Biochemist: The feature that catches my eye on this target, a BLUF domain-containing protein from an unclassified Sphingomonas, is an arginine on an exposed strand, which a light-chain aspartate meets through a salt bridge. The binder is an antibody Fv, HC plus LC, and each chain is numbered sequentially as shown.

Target: MRQLLYVSSSTPSVVIDVPRIVAQSRQNNALDGVTGLLWSDGKRFLQVLEGPADSVSATFARIRRDPRHRAIVILHDREIETRQFGSWTMAQRGAGDSGDAFDAQMRRLLDNASDSVRGSFLGLIAARA

Starting binder: VH: EVQLVESGGDLVKPGGSLKLSCAASGFDFRYSWMSWVRQTPDKRLEWVATINPDEEDKYYPDSVKGRFTISRDNAKNTLYLQMSSLKSEDSAMYYCARLDLQHALALKYWGQGTLVTVSA VL: DIVMTQSPSSLTVTAGEKVTMSCTSSQSEQDDDNYDMTPTWYQQKPGQPPKVLIYWIDYRFSGVPDRFTGSGSGTDFTLTISSVQAEDLAVYYCQNIENGRFTFGGGTKLELK

The predicted pose of the binder on its target:
């Protein structure tokens, strides 16, 4: 099973409709057997994708063509034995978002993630400002 | 303030071994991706190794793979590079560097380096 | 593995002139997803470690003067200094990262007359 972790810049001119993105991505990823987590602060995306190699490849090809993602940098692309996420989820930090509630949500979503995946998300979240 | 202090560089003969250390402070070391980068006498920069926070992912170029081992002790905030089967082309200033996820994994913070000289 | 080629290897210019240097990747230009290079540019002055100048192709790092501009796409990337100043004397390196692996260009040395 393939796991892909990447960071990207969000395109400044593209309006992001979070509820619609979540609905579309959750449906597509469920059909393809892709699980993971997408984080965004409105300026950046950090995403981990996991699943069958062909499904992860197809999902990532769509991401590379998606106008919402720019300047994609892959942190790792590796084989794993077991999934670290039960479903695909998106989390977005809003400008006025409560730090404590958002942090608690992120920690729950990362509960079964490896330390490298957890550390990447928590490290990026801690570097806000 | 972020600080990275390398040590352990020395003069060694070909085939010898060295262990470099990098003491880290001023940031949460246990969540940081860390690298070793060397600069040869002709001023070329060569990446040597990268390690993730939990030591499950270690990356090396072919030129050092099998001879060098990156490791870390998160309790001591220390990064290591174990070097063996050293060759003259390994002579360089070795820098400890921290990756910055906020800036596309750029190497934002560098130490001042430790000098390794491999000479007969 | 990917090879990053920088040119020219050195430049000698007069203060106030525009300088352009290039960084080219060995990745195949026939790759359908040929937008995946996102180089970082470093400046290194004598006796100092490298410092980040530009990241994600064209974003200036904090405190970098706006005379420094990154550009490019695919496998071909450029760093431009619109009006060179004495403090810009340095070696400039491009760098790519993928899968935790770093590749540096050979550097471009900038000198003033």
């Amino acid at each position: 099973m393939r796991q892909l972790l990447y960071v990207s810049s969000s395109t400044p001119s593209v309006v992001i409709d979070v509820p619609r993105i979540v609905a579309q991505s959750r449906q597509n990823n469920a059909l393809d057997g892709v699980t993971g987590l997408l984080w965004s602060d409105g300026k950046r995306f950090l995403q981990v994708l996991e699943g069958p190699a062909d499904s992860v490849s197809a999902t990532f090809a769509r991401i590379r063509r998606d106008p919402r993602h720019r300047a994609i940098v892959i942190l790792h692309d590796r084989e794993i034995e077991t999934r670290q996420f039960g479903s695909w989820t998106m989390a977005q930090r809003g400008a006025g978002d409560s730090g404590d509630a958002f942090d608690a949500q992120m920690r729950r979503l990362l509960d079964n993630a490896s330390d490298s995946v957890r550390g990447s998300f928590l490290g990026l979240i801690a570097a806000r400002a | 303030e972020v600080q990275l202090v390398e040590s352990g560089g020395d003069l060694v003969k070909p085939g010898g071994s060295l262990k470099l250390s990098c003491a880290a402070s001023g940031f949460d070391f246990r969540y940081s991706w860390m690298s070793w980068v060397r600069q040869t006498p002709d001023k070329r920069l060569e990446w040597v190794a990268t390690i993730n926070p939990d030591e499950e992912d270690k990356y090396y170029p072919d030129s050092v793979k099998g001879r060098f081992t990156i490791s870390r002790d998160n309790a001591k905030n220390t990064l290591y590079l174990q070097m063996s089967s050293l060759k003259s082309e390994d002579s360089a200033m070795y820098y400890c560097a921290r990756l910055d996820l906020q800036h596309a994994l750029a190497l934002k913070y560098w130490g001042q380096g430790t000098l390794v000289t491999v000479s007969a | 593995d990917i090879v990053m080629t920088q040119s020219p290897s050195s430049l000698t210019v007069t203060a106030g002139e525009k300088v352009t240097m290039s960084c080219t990747s060995s990745q195949s230009e026939q790759d359908d997803d040929n937008y995946d290079m996102t180089p970082t540019w470093y400046q290194q002055k004598p006796g100092q470690p490298p410092k980040v100048l530009i990241y994600w192709i064209d974003y200036r790092f904090s405190g970098v003067p706006d005379r420094f501009t990154g550009s490019g796409s695919g496998t071909d990337f450029t760093l431009t200094i619109s009006s060179v100043q004495a403090e810009d004397l340095a070696v400039y390196y491009c760098q790519n990262i993928e899968n935790g692996r770093f590749t540096f260009g050979g550097g471009t040395k900038l000198e003033l007359k």

That arginine is target Arg70, and its partner is LC Asp58. What else surrounds it?

Structural biologist: Greasy strand residues such as Val73 and Leu75, more arginines, and a polar helical stretch around Ser116. One caution: all of this is computed. A structure prediction model's interface score, not a laboratory assay, sets every label.

Biochemist: The first candidate pairs HC L101V with LC D36L. In CDR-H3, Leu101 touches target Leu75 and Ser120; in CDR-L1, Asp36 only comes near Ile72. What happens?

Structural biologist: The pair is predicted to bind better and becomes the incumbent. Val101 keeps both contacts, while Leu36 merely approaches Arg64. These contacts don't explain the gain, or say which mutation brings it.

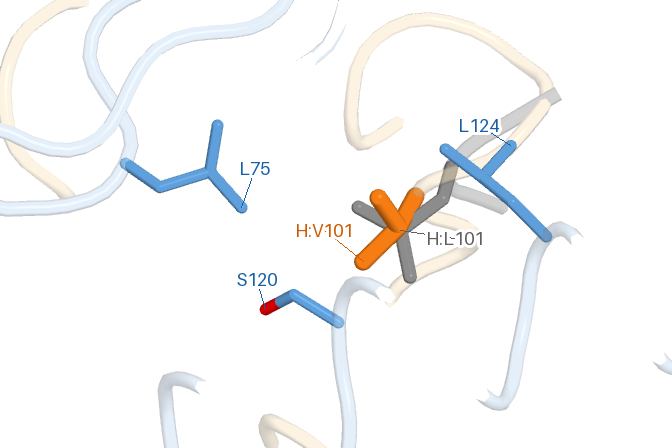
Close-up of HC L101V, with the old side chain in gray, the new one in orange, and target Leu75, Ser120 and Leu124 in blue. In every panel, a dashed line is a polar contact in that particular model; the text goes by what most predictions agree on, which may be fewer bonds.

Biochemist: Next come HC D54G and LC G100V. In the incumbent, CDR-H2 Asp54 forms a salt bridge with target Arg78 and hydrogen bonds with Ser114 and Ser116. CDR-L3 Gly100 sits near Ile74 and Leu75. How does this pair fare?

Structural biologist: The predicted effect is neutral, so the incumbent stays. Gly54 loses those polar bonds, but Val100 now rests on Leu75, and HC Glu56 picks up contacts with Arg78 and Ser114. Those gains may offset the loss.

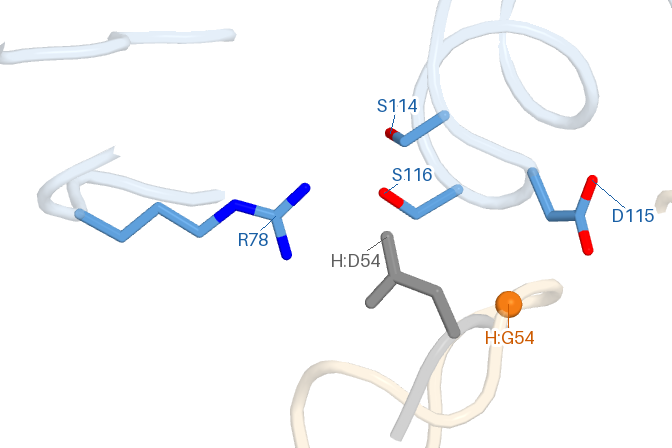
Close-up of HC D54G with target Arg78, Ser114, Asp115 and Ser116.

Biochemist: Suppose Asp54 becomes threonine instead, HC D54T, alongside LC T38I? Thr38, in CDR-L1, touches target Ala71.

Structural biologist: That candidate is expected to be a weaker binder and is dropped. Thr54 touches only Asp115, while Ile38 keeps Ala71 and adds Val73. Losing the negative charge near Arg78 may contribute, but D54G lost it too without a net penalty, so the cause stays open.

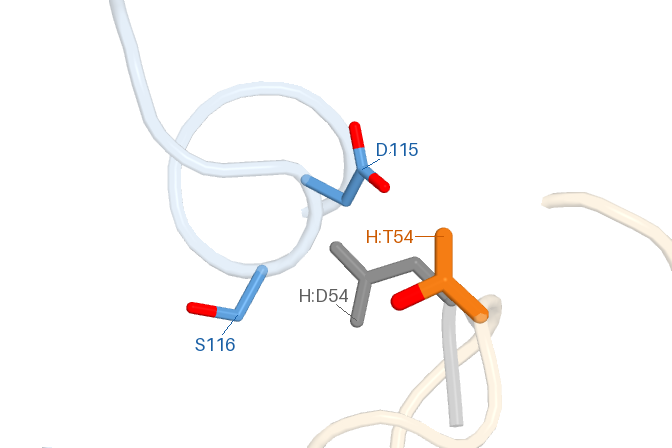
Close-up of HC D54T, the old binder laid onto the new pose, with target Asp115 and Ser116.

Biochemist: Now LC W56L with LC G100F. CDR-L2 Trp56 covers target Val7, Ser8, Ser9, Arg44 and Ala71, and its side chain hydrogen-bonds to the backbone of Ala71. Gly100 is still only near the strand.

Structural biologist: This one is predicted to bind far worse, and the model no longer places either new side chain with confidence. Leucine is smaller and not aromatic, so it probably cannot replace tryptophan's broad contact, although Phe100 may share the blame.

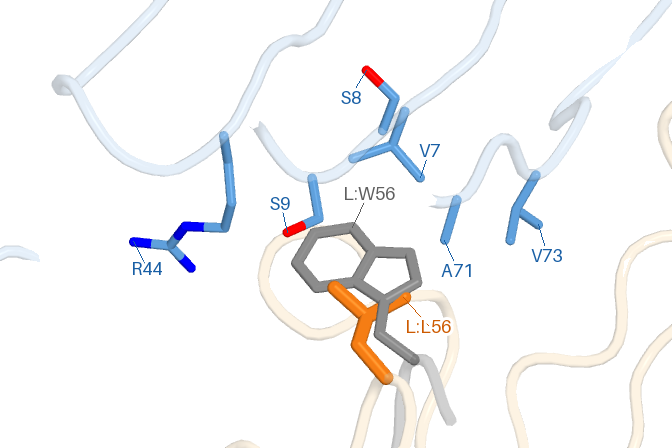
Close-up of LC W56L with target Val7, Ser8, Ser9, Arg44, Ala71 and Val73.

Biochemist: Back to CDR-H3, with HC V101I and LC D33N. Val101 touches target Leu75 and Ser120; CDR-L1 Asp33 has a salt bridge with Arg64.

Structural biologist: No real change is expected, and the incumbent stands. Ile101 keeps its contacts and adds Leu124, whereas Asn33, being uncharged, loses the salt bridge. The two effects may cancel.

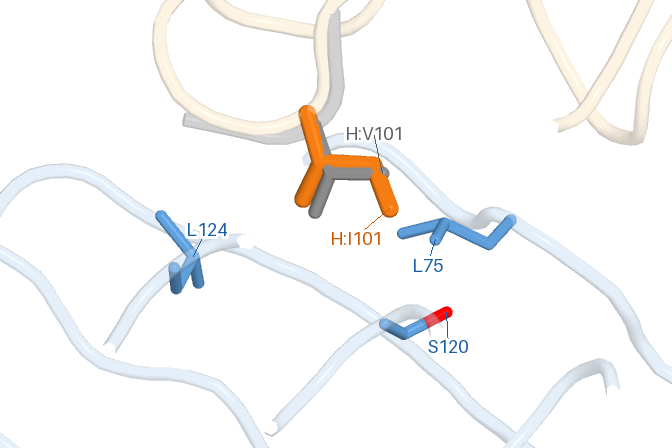
Close-up of HC V101I with target Leu75, Ser120 and Leu124.

Biochemist: And HC P53G with LC N99F? Pro53, in CDR-H2, contacts target Asp115 and Ser116, while CDR-L3 Asn99 lies close to Ile74 and Asp77.

Structural biologist: Together they are expected to hurt, so neither is kept. Phe99 does gain contact with Ile74 and Asp77, but Gly53 has no side chain to hold the helix. That loss probably outweighs the gain; HC Asp54 also loses its bonds to Arg78 and Ser114.

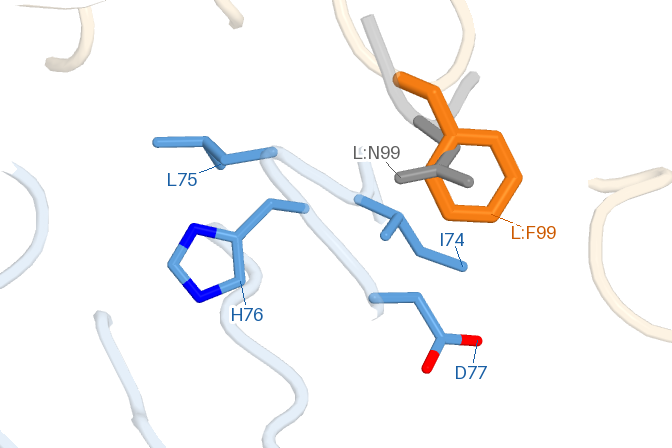
Close-up of LC N99F with target Ile74, Leu75, His76 and Asp77.

Biochemist: Position 53 can also take a polar side chain: HC P53Q, joined by HC Q102Y. Gln102, in CDR-H3, reaches target Arg44 only through a backbone hydrogen bond.

Structural biologist: The predicted effect is positive, and both mutations enter the incumbent. Gln53 hydrogen-bonds with Ser120. Tyr102 keeps the backbone bond and lies against Arg44, Leu124 and Arg128. A large aromatic ring plausibly suits that mix of greasy and charged surface, but the pair isn't separated.

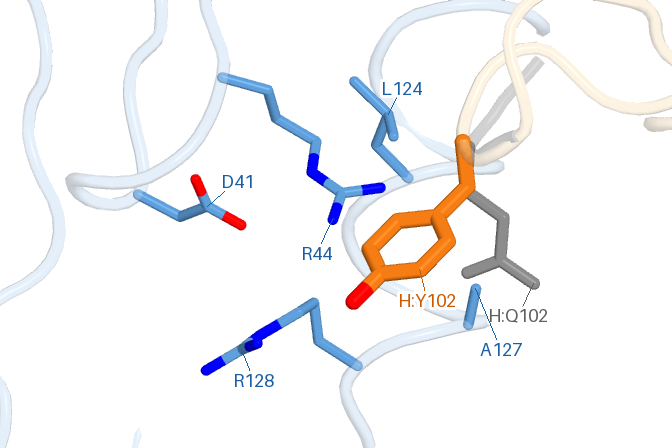
Close-up of HC Q102Y with target Asp41, Arg44, Leu124, Ala127 and Arg128.

Biochemist: Consider HC D54L plus HC Y102H. Asp54 now touches target Asp115 and Ser116 and hydrogen-bonds to the backbone of Ser116; Tyr102 has the contacts you just described.

Structural biologist: The candidate is predicted to bind far worse. Leu54 retains only Asp115, and His102 shifts to Ser120, Gly123 and Leu124, abandoning Arg44. A greasy side chain in a polar patch is a likely problem, though the histidine could matter as much.

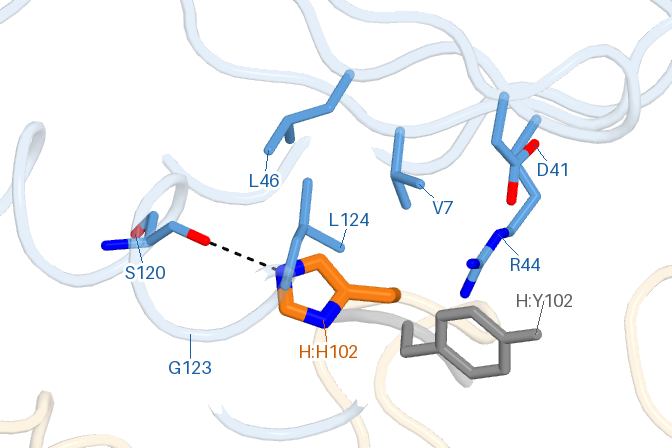
Close-up of HC Y102H with target Val7, Asp41, Arg44, Leu46, Ser120, Gly123 and Leu124.

Biochemist: What if only the hydroxyl goes, HC Y102F, with LC L36M? Leu36 has no steady target contact here.

Structural biologist: The computed result is about even, and the incumbent holds. Phe102 keeps the backbone bond and its contacts with Arg44 and Arg128, trading Leu124 for Ala127. Met36 finds nothing steady. The ring seems to matter more than the hydroxyl in this setting.

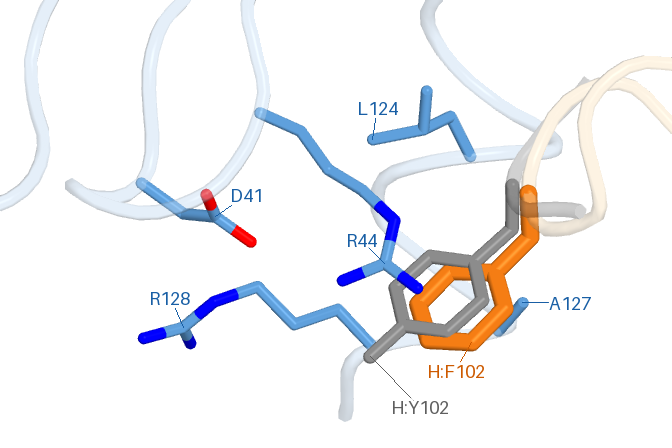
Close-up of HC Y102F with target Asp41, Arg44, Leu124, Ala127 and Arg128.

Biochemist: In CDR-L2, take LC I57L and LC Y59E. Tyr59 touches target Ser9, and Ile57 only nears Arg70 and Ala71.

Structural biologist: This candidate is expected to be a stronger binder and becomes the incumbent. Glu59 forms salt bridges with Lys43, Arg44 and Arg70, a natural match for an acid, while Leu57 makes no steady contact. HC Tyr102 also gains Trp39 and Asp41, including a hydrogen bond with Asp41.

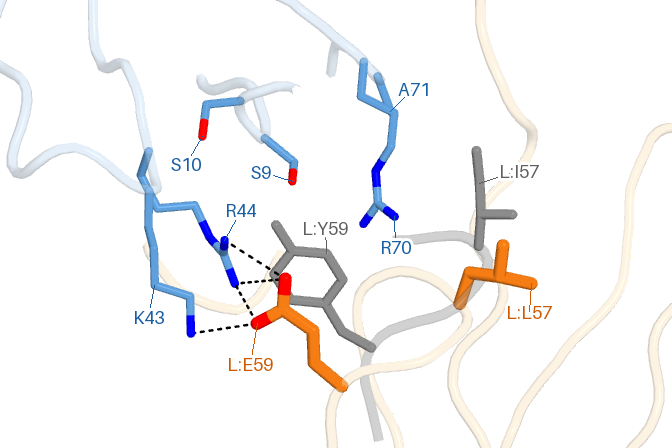
Close-up of LC Y59E and LC I57L with target Ser9, Ser10, Lys43, Arg44, Arg70 and Ala71.

Biochemist: With Tyr102 now touching target Trp39, Asp41, Arg44 and Leu124, how does HC Y102Q do beside LC D31E? CDR-L1 Asp31 is merely near Arg64.

Structural biologist: It is predicted to bind worse. Gln102 keeps the backbone bond to Arg44 and the Leu124 contact but loses Trp39 and Asp41, and Glu31 touches nothing steadily. The missing aromatic ring is the likelier reason.

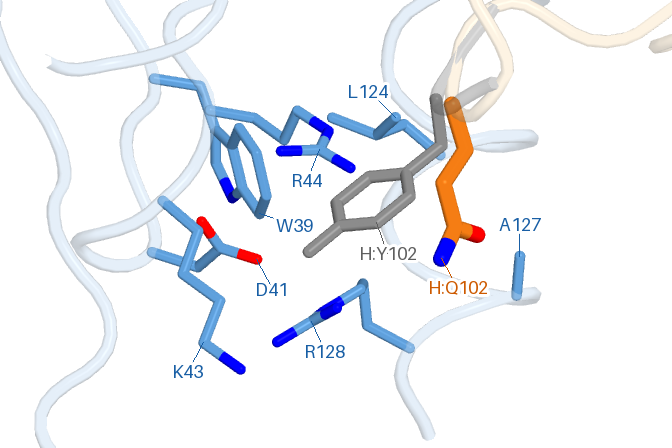
Close-up of HC Y102Q with target Trp39, Asp41, Lys43, Arg44, Leu124, Ala127 and Arg128.

Biochemist: Then two arginines, HC Q53R and LC W56R. Gln53 touches target Ser116 and Gly119 and hydrogen-bonds with Ser120. Trp56 covers Val7, Ser8, Ser9, Arg44, Ala71 and Val73, with a backbone bond to Arg70.

Structural biologist: The predicted effect is strongly negative, with neither arginine placed reliably. Arg56 would bring positive charge towards Arg44 and Arg70 while removing the aromatic surface, a plausible cause, but Arg53 can't be cleared.

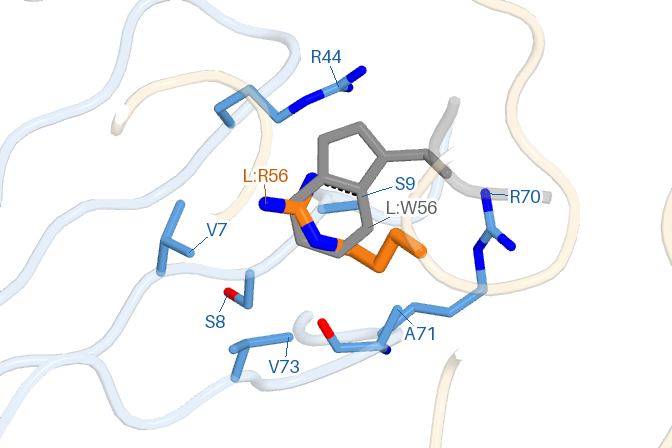
Close-up of LC W56R with target Val7, Ser8, Ser9, Arg44, Arg70, Ala71 and Val73.

Biochemist: Turning to the CDR1 loops: HC S32Y and LC Y35I. Ser32 has no steady target contact, and Tyr35 only skirts Arg70 and Ile72.

Structural biologist: The pair is expected to help, and both changes are carried forward. Tyr32 touches Gly123 and hydrogen-bonds to its backbone; Ile35 settles against Ala71 and Ile72, greasy against greasy. Each gains contact, so the credit can't be divided.

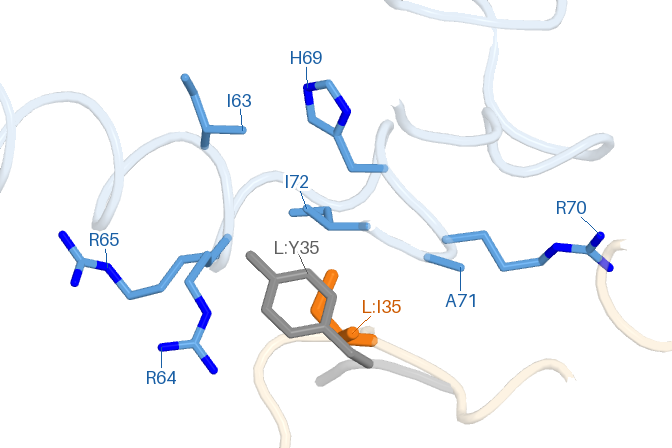
Close-up of LC Y35I with target Ile63, Arg64, Arg65, His69, Arg70, Ala71 and Ile72.

Biochemist: Finally, HC Y102H again, now with LC E59Y. Tyr102 spans target Trp39, Asp41, Arg44, Leu124 and Arg128; Glu59 holds its three salt bridges.

Structural biologist: That combination is predicted to bind worse, so the incumbent remains. His102 keeps Arg44 and Leu124 but loses Trp39 and Asp41, and Tyr59 touches only Ser9. Losing the acid among basic residues probably costs something, as may the smaller ring.

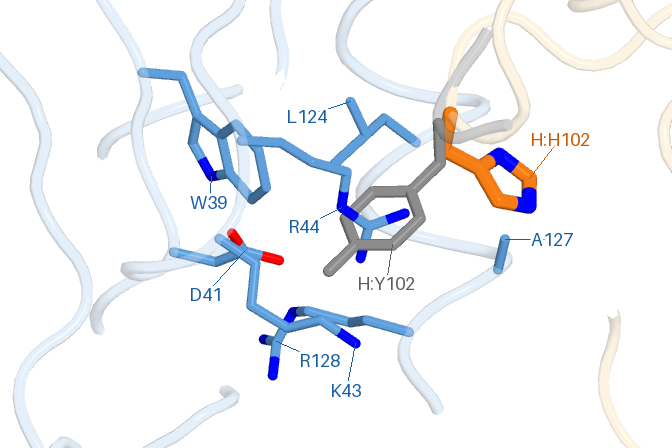
Close-up of HC Y102H with target Trp39, Asp41, Lys43, Arg44, Leu124, Ala127 and Arg128.

Biochemist: Which design stands at the end?

Structural biologist: The one carrying HC S32Y and LC Y35I on top of the earlier accepted mutations. It is predicted to bind far better than the start.

Final binder: VH: EVQLVESGGDLVKPGGSLKLSCAASGFDFRYYWMSWVRQTPDKRLEWVATINQDEEDKYYPDSVKGRFTISRDNAKNTLYLQMSSLKSEDSAMYYCARLDVYHALALKYWGQGTLVTVSA VL: DIVMTQSPSSLTVTAGEKVTMSCTSSQSEQDDDNILMTPTWYQQKPGQPPKVLIYWLDERFSGVPDRFTGSGSGTDFTLTISSVQAEDLAVYYCQNIENGRFTFGGGTKLELK

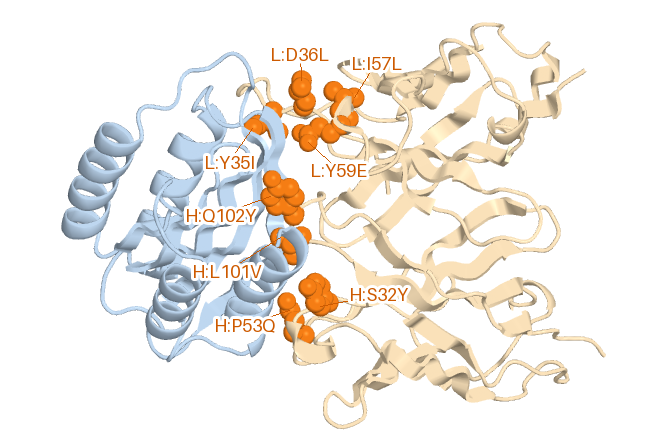
The whole final complex, with the target in pale blue, the binder in pale orange, and the side chains that differ from the start as orange spheres.

Biochemist: So what does this target want from a binder?

Structural biologist: The predictions favor a large aromatic at HC 102: tyrosine and phenylalanine come out even, while candidates with glutamine or histidine fall behind. They favor tryptophan at LC 56, since both candidates replacing it fail badly, and an acid at LC 59, facing Lys43, Arg44 and Arg70. HC Glu56 and Asp57 against Arg78, and LC Asp58 against Arg70, follow the same charge logic, though they are never varied.

Biochemist: And the rest?

Structural biologist: Valine or isoleucine serves at HC 101, beside Leu75. Tyrosine at HC 32 and isoleucine at LC 35 arrive together, so their shares are unknown. Glutamine looks suitable at HC 53. Aspartate remains the safest choice at HC 54, although glycine breaks even in its pairing.

Biochemist: What should a designer avoid?

Structural biologist: Leucine or arginine at LC 56, glycine or arginine at HC 53, and leucine at HC 54. Every one of those was tested alongside another mutation, so treat them as cautions, not proofs.